Substitutions in a nanobody against a Fictibacillus macauensis protein

The target was a cytoplasmic protein from Fictibacillus macauensis ZFHKF-1, or possibly one domain of it.

Target sequence: MSFEQEMNTMYQEIAEKVHEIIPVEWERFYFYDNITDDGADIYFFFNTIENPDIYIYSVDLRTKKMVPLNKYKVNYIELYFLSEKLRDIFKKHKQELWYSFTMIVERSGKFKLHYDYTNWDATDYDPSARLMLWEYKYLGAAPTDEDDKEIVEQYLKEYPHNPI

Starting nanobody, numbered sequentially rather than by an antibody scheme: QVQLVESGGGLVQAGGSLRLSCTASGRTDSLASMAWFRQAPGKERDRVSAILLVLGVTWYHDSVKGRFTISRDNAKNTVYLQMNSLKPEDTAVYYCAAAGFDGDWDEEDYAYWGQGTQVTVSS

Here is the predicted structure of the unmutated complex.
Amino acid sequence: MSFEQEMNTMYQEIAEKVHEIIPVEWERFYFYDNITDDGADIYFFFNTIENPDIYIYSVDLRTKKMVPLNKYKVNYIELYFLSEKLRDIFKKHKQELWYSFTMIVERSGKFKLHYDYTNWDATDYDPSARLMLWEYKYLGAAPTDEDDKEIVEQYLKEYPHNPI
Amino acid sequence: QVQLVESGGGLVQAGGSLRLSCTASGRTDSLASMAWFRQAPGKERDRVSAILLVLGVTWYHDSVKGRFTISRDNAKNTVYLQMNSLKPEDTAVYYCAAAGFDGDWDEEDYAYWGQGTQVTVSS
């Protein structure tokens, strides 16, 4: 299989798994993974047809007891394996390795893909700041306090192409 | 390369039904979604319905919800649009379109289009 064919297979498998996890009729979801030698961070956000202005964080499926804890853990492990497999396809084909990946799927039939080659663990941006910057870029979540506003301003000054 | 071939258009009385078919050929494993669009005379082209091919998840424009049903036969690389309770305002050229996976979040486009099939609903 070509590099493109292997990537397309992985996009479909990731989308299938996220779709299986979401317990309601979604309109759009955003899948994120960050894969480093030291670990992984994987989540998604989705809105619903009934409440399209509200995004639900996948971690809240666990913390608000919307799914059993053991099912949540199995789902996370499966998404992790799919994320690692996607990155391994890049290694197999001798492509530049990314550190994070965002996939956007719309019920109306659009897919958007973004690879981020920045090693955020080597920067001063901690995981909390990265999540806030990601929500700002993809969900339009404007920062509400002055510390978060300063982080966004500094980020866009240092990284004007917004690589997240 | 993907080619899309449509069939099933025609003339029908209001309240009637038609079924459109769109068969994809070529590198169909590169496709993520297929959709039906329509363009009435003097109007912009509008998306009528869409289906995500692997997930089977469907989308409908509000003007056709409950009357139109999109479905797929992945083995035949074919999507269908079942159009029931047709109204004169459904009169348009209907286009099949297909999209692959996008590498940039700023690009929105169906890369492949059929030639269109006329649907005419008489009162």

Nothing was measured experimentally: all structures and outcomes below are computational predictions.

1. The first design carried p.Phe101Tyr in CDR3 of the binder. Phe101 lay against the target's helical residues Asn8, Tyr11 and Gln12 and its strand residue Phe111. The substitution was strongly disfavored by the calculation, so the starting nanobody remained the template, the best design so far and the basis for the next. No reliable binding mode emerged. Tyrosine adds only a hydroxyl, which suggests that the site had no room or no hydrogen-bond partner for a polar group at the ring's tip.

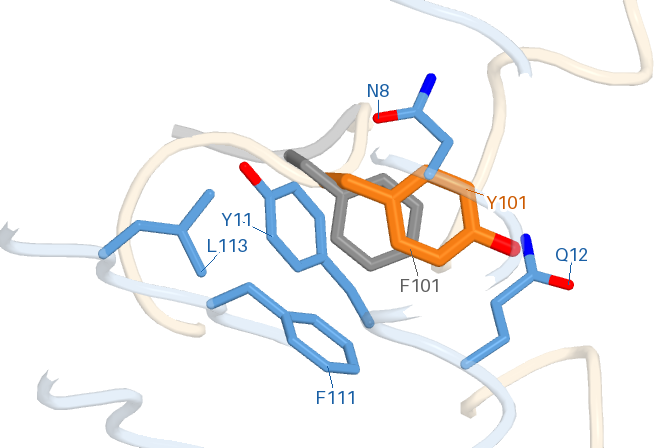
Binder p.Phe101Tyr on the template's pose, with the old side chain gray, the new one orange, and target Asn8, Tyr11, Gln12, Phe111 and Leu113 blue. Throughout, dashed lines are the polar contacts of just the one model drawn; only those that persist from model to model count as bonds in the text.

2. In CDR1, p.Ala32Tyr replaced a methyl group that rested on target Phe111. This design ranked far worse than the template and was dropped. It could not be placed on the target with confidence. An aromatic neighbor can invite ring stacking, but the space beside target Phe111 was probably too shallow for another ring.

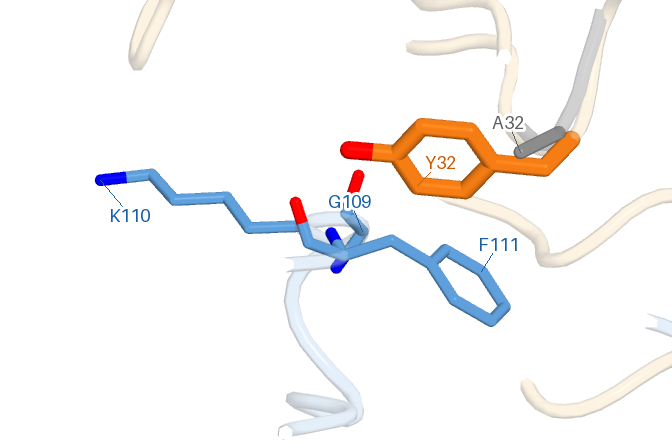
Binder p.Ala32Tyr on the template's pose, beside target Gly109, Lys110 and Phe111.

3. The substitution p.Glu107Ala removed an acidic side chain from CDR3, where Glu107 had formed a backbone hydrogen bond with target Lys112. It was predicted to boost binding, and this design became the template. Ala107 made no lasting contact with the target, and binder Trp105 also lost its backbone hydrogen bond to target Lys112. The contacts therefore do not explain the gain. One possibility is that removing a charge eased repulsion within this very acidic loop.

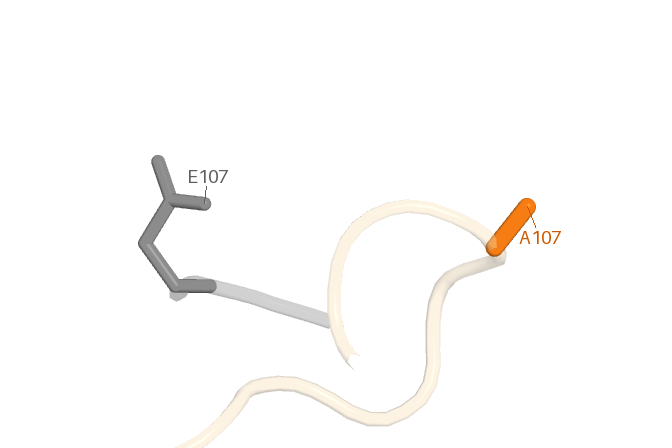
Binder p.Glu107Ala, with the earlier binder overlaid on the new pose and no target residue near enough to draw.

4. Next came p.Gly103Asp, at a CDR3 glycine that had no persistent contact with the target. The design ranked worse and was not kept. Asp103 only grazed target Leu113, a hydrophobic side chain with little to offer a carboxylate. The loop may have paid for an extra negative charge and reduced backbone freedom without gaining a useful interaction.

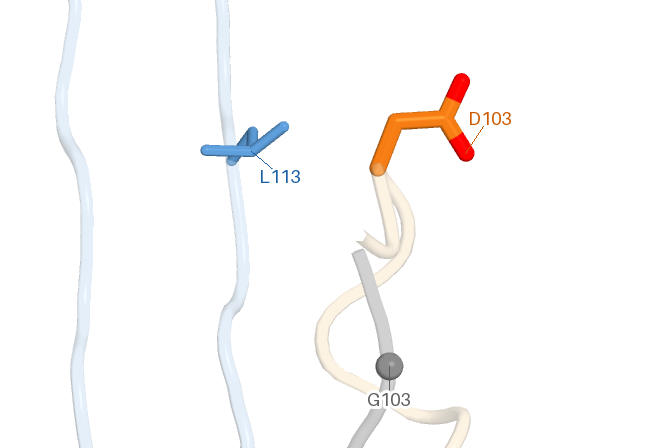
Binder p.Gly103Asp near target Leu113, with the earlier binder overlaid on the new pose.

5. With p.Ala32Ser, a hydroxyl was added to the small CDR1 side chain touching target Phe111. The substitution was expected to reduce affinity, so alanine stayed. Ser32 still sat against target Phe111, but a salt bridge present in the template, between binder Arg27 and target Glu4, was lost. A polar group probably suited the aromatic surface less well than a methyl and may have nudged the rest of CDR1.

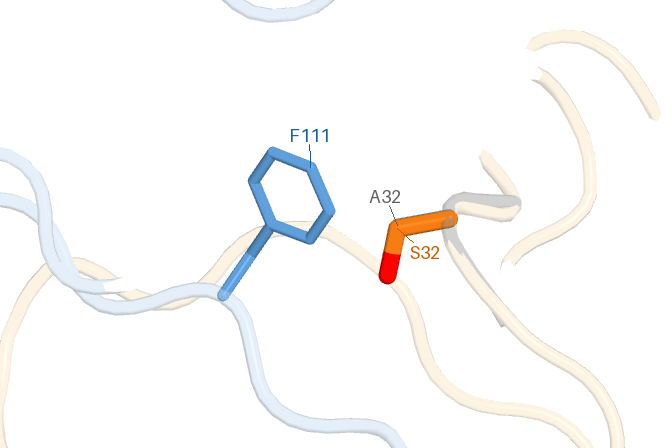
Binder p.Ala32Ser next to target Phe111.

6. The substitution p.Ala32Tyr was tried again, now in the template carrying p.Glu107Ala, where Ala32 still contacted target Phe111. The calculation strongly disfavored it, and the template was unchanged. As before, no dependable complex was obtained. The change in CDR3 had apparently done nothing to make room for a bulky ring in CDR1.

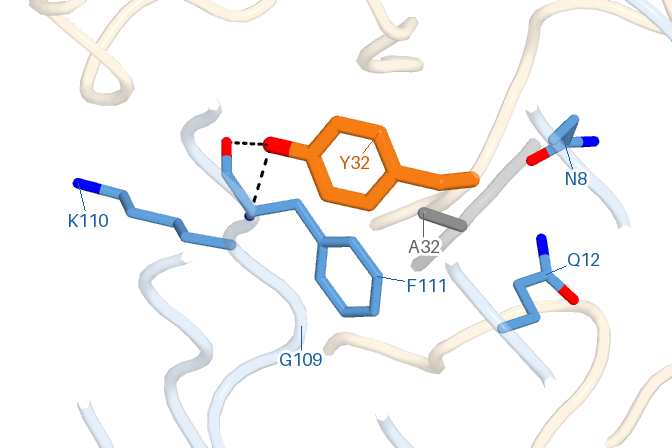
Binder p.Ala32Tyr among target Asn8, Gln12, Gly109, Lys110 and Phe111.

7. In p.Ala32Leu, the same methyl contact with target Phe111 gave way to a larger aliphatic side chain. This was predicted to diminish binding sharply and was discarded. The binder's position became uncertain, so no new contacts could be assigned. Because leucine is nonpolar, the result pointed to bulk as a problem in its own right.

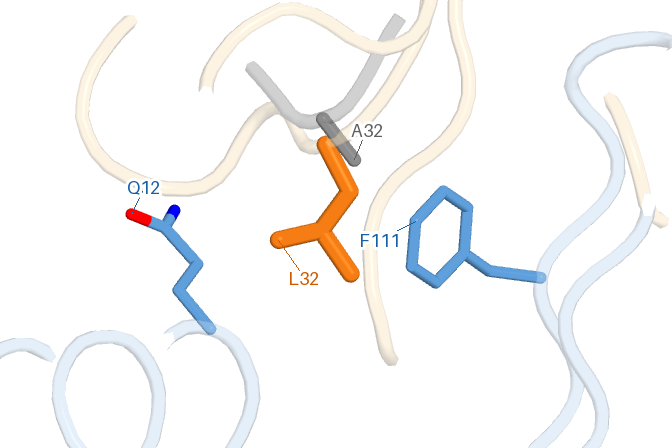
Binder p.Ala32Leu with target Gln12 and Phe111.

8. The design with p.Ala32Val placed a shorter, branched side chain where alanine had met target Phe111. It ranked far worse, and the template kept Ala32. No convincing arrangement of the two proteins was found. Valine branches right beside the backbone, and even this modest enlargement seems to have exceeded the space available or distorted the loop.

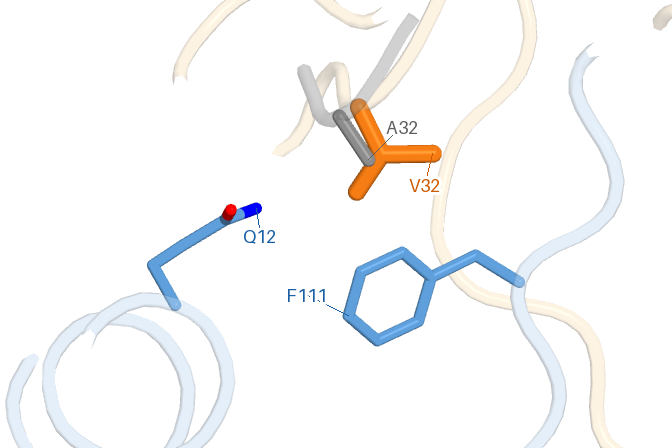
Binder p.Ala32Val with target Gln12 and Phe111.

9. Back in CDR3, p.Gly100Asp altered a glycine that only brushed target Phe111. The substitution was expected to reduce affinity greatly and was not carried forward. The model gave no trustworthy interface. Despite its marginal contact, Gly100 may have allowed the backbone shape or close approach that positioned binder Phe101, a role that a charged side chain could disrupt.

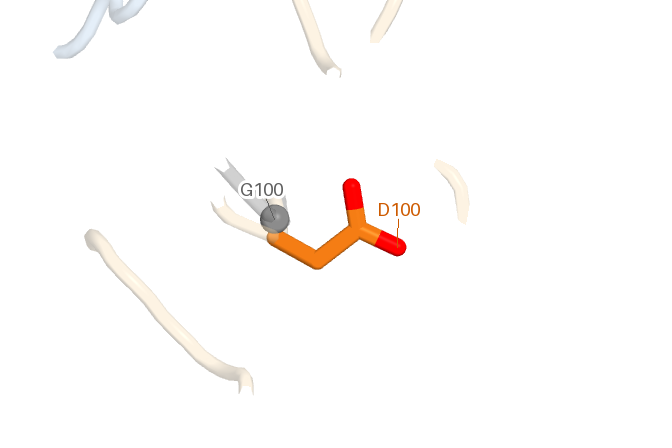
Binder p.Gly100Asp on the template's pose, with no target residue near enough to draw.

10. The substitution p.Phe101Leu exchanged the CDR3 ring that contacted target Asn8, Tyr11, Gln12 and Phe111 for a branched aliphatic group. It was heavily disfavored by the calculation and was set aside. The binder adopted a different pose, with Leu101 against target Lys64 and Lys65 and a backbone hydrogen bond to the latter. These contacts did not compensate for those lost. Leucine probably failed to fill the original site as the broad, flat ring had.

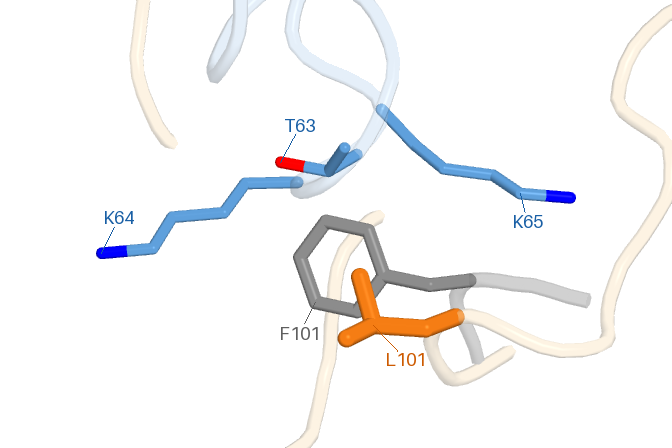
Binder p.Phe101Leu near target Thr63, Lys64 and Lys65, with the earlier binder overlaid on the new pose.

11. In CDR2, p.Ala50Arg put a long, positively charged side chain where alanine had nestled against target Ser108. Binding was predicted to diminish greatly, and the template stood. The complex was too uncertain to interpret. Arginine may have crowded the target loop at Ser108, and the flanking target residues Arg107 and Lys110 could have repelled its charge.

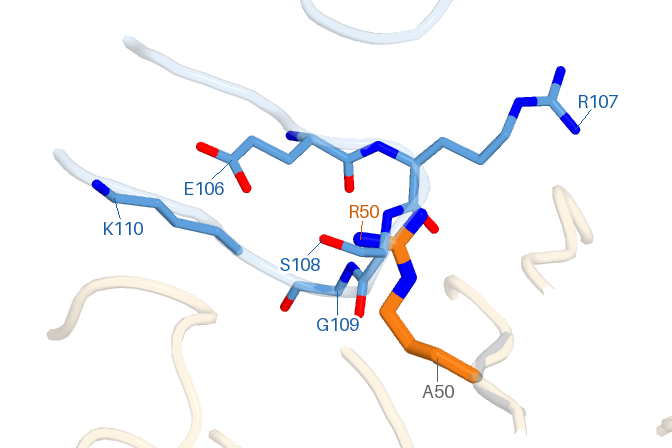
Binder p.Ala50Arg on the template's pose, alongside target residues Glu106 through Lys110.

12. With p.Phe101Met, a flexible hydrophobic chain replaced the ring lying between target Phe111 and the target helix at Asn8, Tyr11 and Gln12. The design ranked far worse, so phenylalanine was retained. No well-defined binding mode remained. Taken with tyrosine and leucine, this suggested that hydrophobicity alone was insufficient and that the site called for a flat ring without a polar tip.

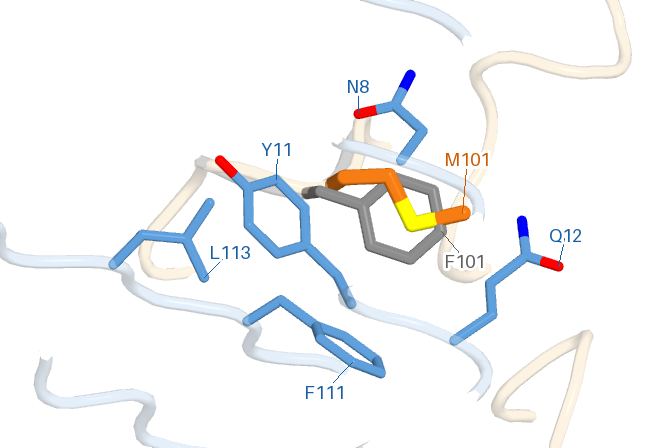
Binder p.Phe101Met on the template's pose, with target Asn8, Tyr11, Gln12, Phe111 and Leu113.

13. The substitution p.Leu55Arg changed a CDR2 leucine that lay against the target helix at Ala15, Glu16 and His19 and also reached target Trp26. The calculation disfavored it by a wide margin, and it was not adopted. The binder could no longer be positioned reliably. Although target Glu16 offered an opposite charge, the patch probably acted mainly as a nonpolar cradle, in which a guanidinium group would be costly to bury.

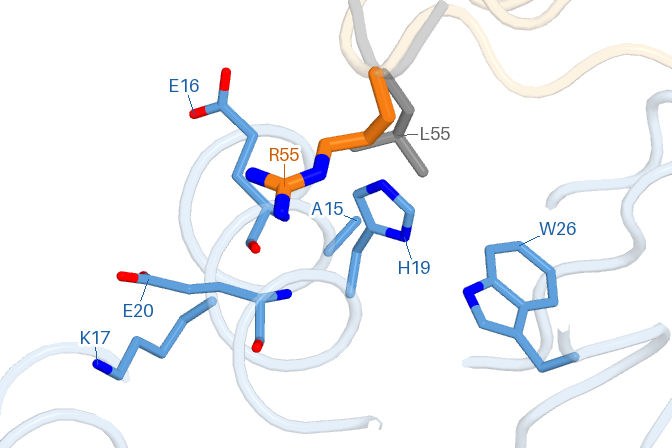
Binder p.Leu55Arg on the template's pose, near target Ala15, Glu16, His19, Glu20 and Trp26.

14. In CDR3, p.Asp102Gly removed an acidic side chain. Asp102 had formed a salt bridge with target Lys112 in the starting nanobody, but in the current template it only skimmed target Phe111, Lys112 and Leu113. The substitution was expected to enhance affinity and joined p.Glu107Ala in the template. Gly102 formed a main-chain hydrogen bond with the backbone of target Phe111. Glycine's small size and flexibility probably let the loop approach the target strand closely enough to pair with it.

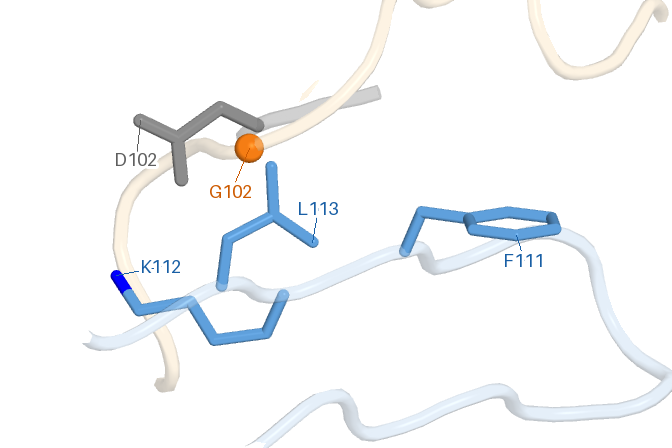
Binder p.Asp102Gly beside target Phe111, Lys112 and Leu113.

15. The design with p.Leu52Asn put an amide in place of a CDR2 leucine that leaned on target Gly109 and Phe111. It was favored by the calculation and became the template. Asn52 kept the contact with target Gly109 and hydrogen-bonded to the backbone of target Glu106. Around it, binder Ser33 moved its hydrogen bond from the backbone of target Gly109 to that of target Ser108, while binder Arg47 lost its bond to that Ser108 backbone. Binder Val54 traded target Glu16 for Phe111, and binder Tyr110 settled against target Lys110. The target's exposed backbone probably suited a polar partner, although the surrounding adjustments may also have contributed.

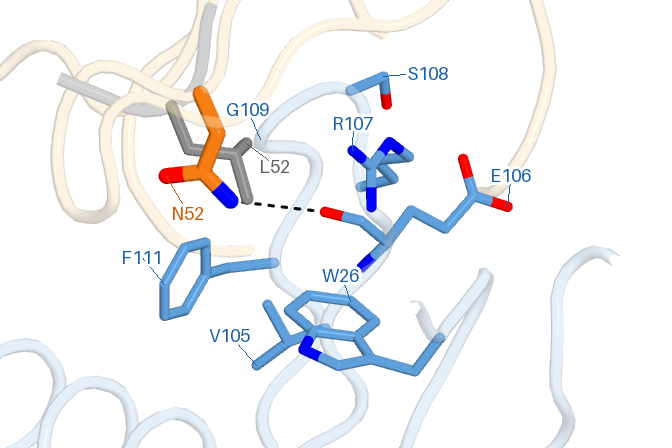
Binder p.Leu52Asn with target Trp26, Val105 through Gly109, and Phe111.

16. In CDR1, p.Ser33Gln lengthened the side chain that hydrogen-bonded to the backbone of target Ser108 and touched target Gly109. This was predicted to diminish binding severely, and serine was kept. The pose shifted, Gln33 found no stable partner on the target, and binder Tyr110 lost its contact with target Lys110. Glutamine can also form hydrogen bonds, but it was probably too long for such close quarters.

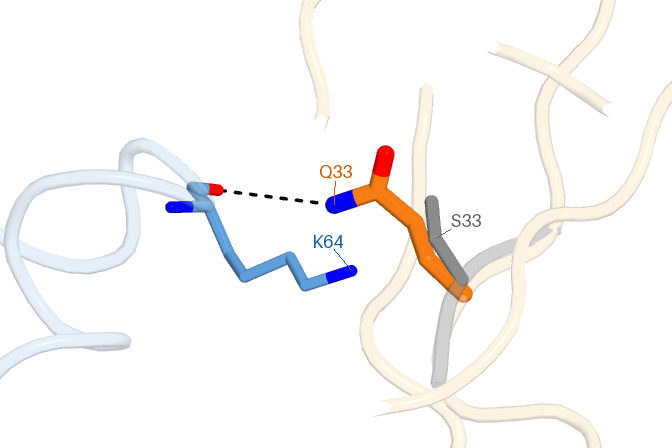
Binder p.Ser33Gln and target Lys64, with the earlier binder overlaid on the new pose.

17. The substitution p.Leu55Tyr introduced an aromatic ring at the CDR2 position contacting target Ala15, Glu16, His19 and Trp26. The design ranked far worse and was abandoned. It yielded no credible complex from which to read contacts. Arginine and tyrosine are both longer and more polar than leucine, so the two results were consistent with a site that preferred a compact, nonpolar side chain.

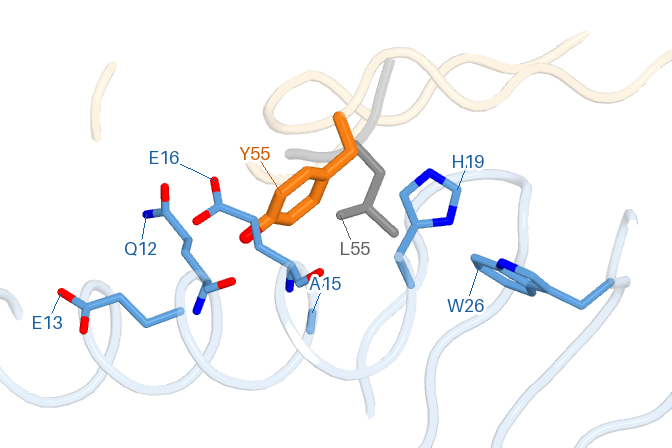
Binder p.Leu55Tyr on the template's pose, near target Gln12, Ala15, Glu16, His19 and Trp26.

18. With p.Asp104Glu, a methylene was added to an acidic CDR3 residue in glancing contact with target Lys112. The design ranked about the same as the template, which was retained. Glu104 likewise only grazed target Lys112, and binder Trp59 lost its contact with target Ser108. The extra reach produced no salt bridge, perhaps because this side chain remained mostly in solvent.

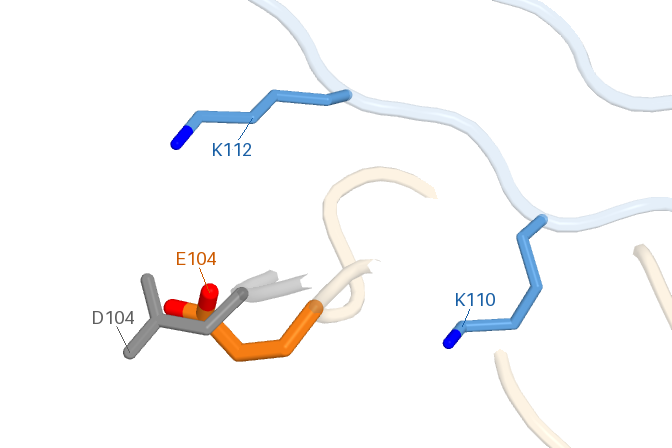
Binder p.Asp104Glu near target Lys110 and Lys112.

The best design overall carried p.Leu52Asn/p.Asp102Gly/p.Glu107Ala. It ranked far better than the starting nanobody, and its interface was predicted with confidence.

Final sequence: QVQLVESGGGLVQAGGSLRLSCTASGRTDSLASMAWFRQAPGKERDRVSAINLVLGVTWYHDSVKGRFTISRDNAKNTVYLQMNSLKPEDTAVYYCAAAGFGGDWDAEDYAYWGQGTQVTVSS

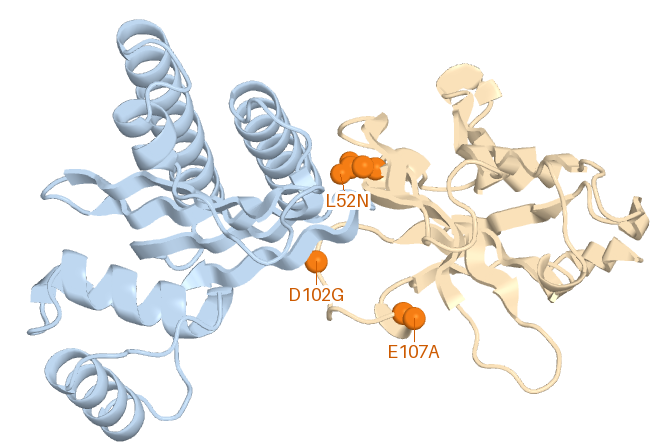
The whole final complex, with the target pale blue, the binder pale orange, and side chains that differ from the start as orange spheres.

For this target, the predictions favor a binder that covers both the helix face from Asn8 to His19 and the strand and loop segment from Glu106 to Lys112. Nonpolar contact appears to depend on binder Phe101, a plain aromatic ring between the target's helix and its Phe111, and on binder Leu55, a compact aliphatic group beside target His19 and Trp26. Where the proteins approach closely, small binder residues are favored: alanine at 32 and 50 and glycine at 100. The target's backbone is best met by short polar side chains, binder Ser33 and Asn52, and by the main chain of binder Gly102.

The predictions argue against enlarging binder positions 32, 33 or 50, exchanging Phe101 even for a similar residue, or putting a longer, more polar side chain at 55. They also favor a less acidic CDR3, despite the nearby target lysines. Acids are best avoided at binder positions 100, 102, 103 and 107, while aspartate and glutamate serve about equally at 104.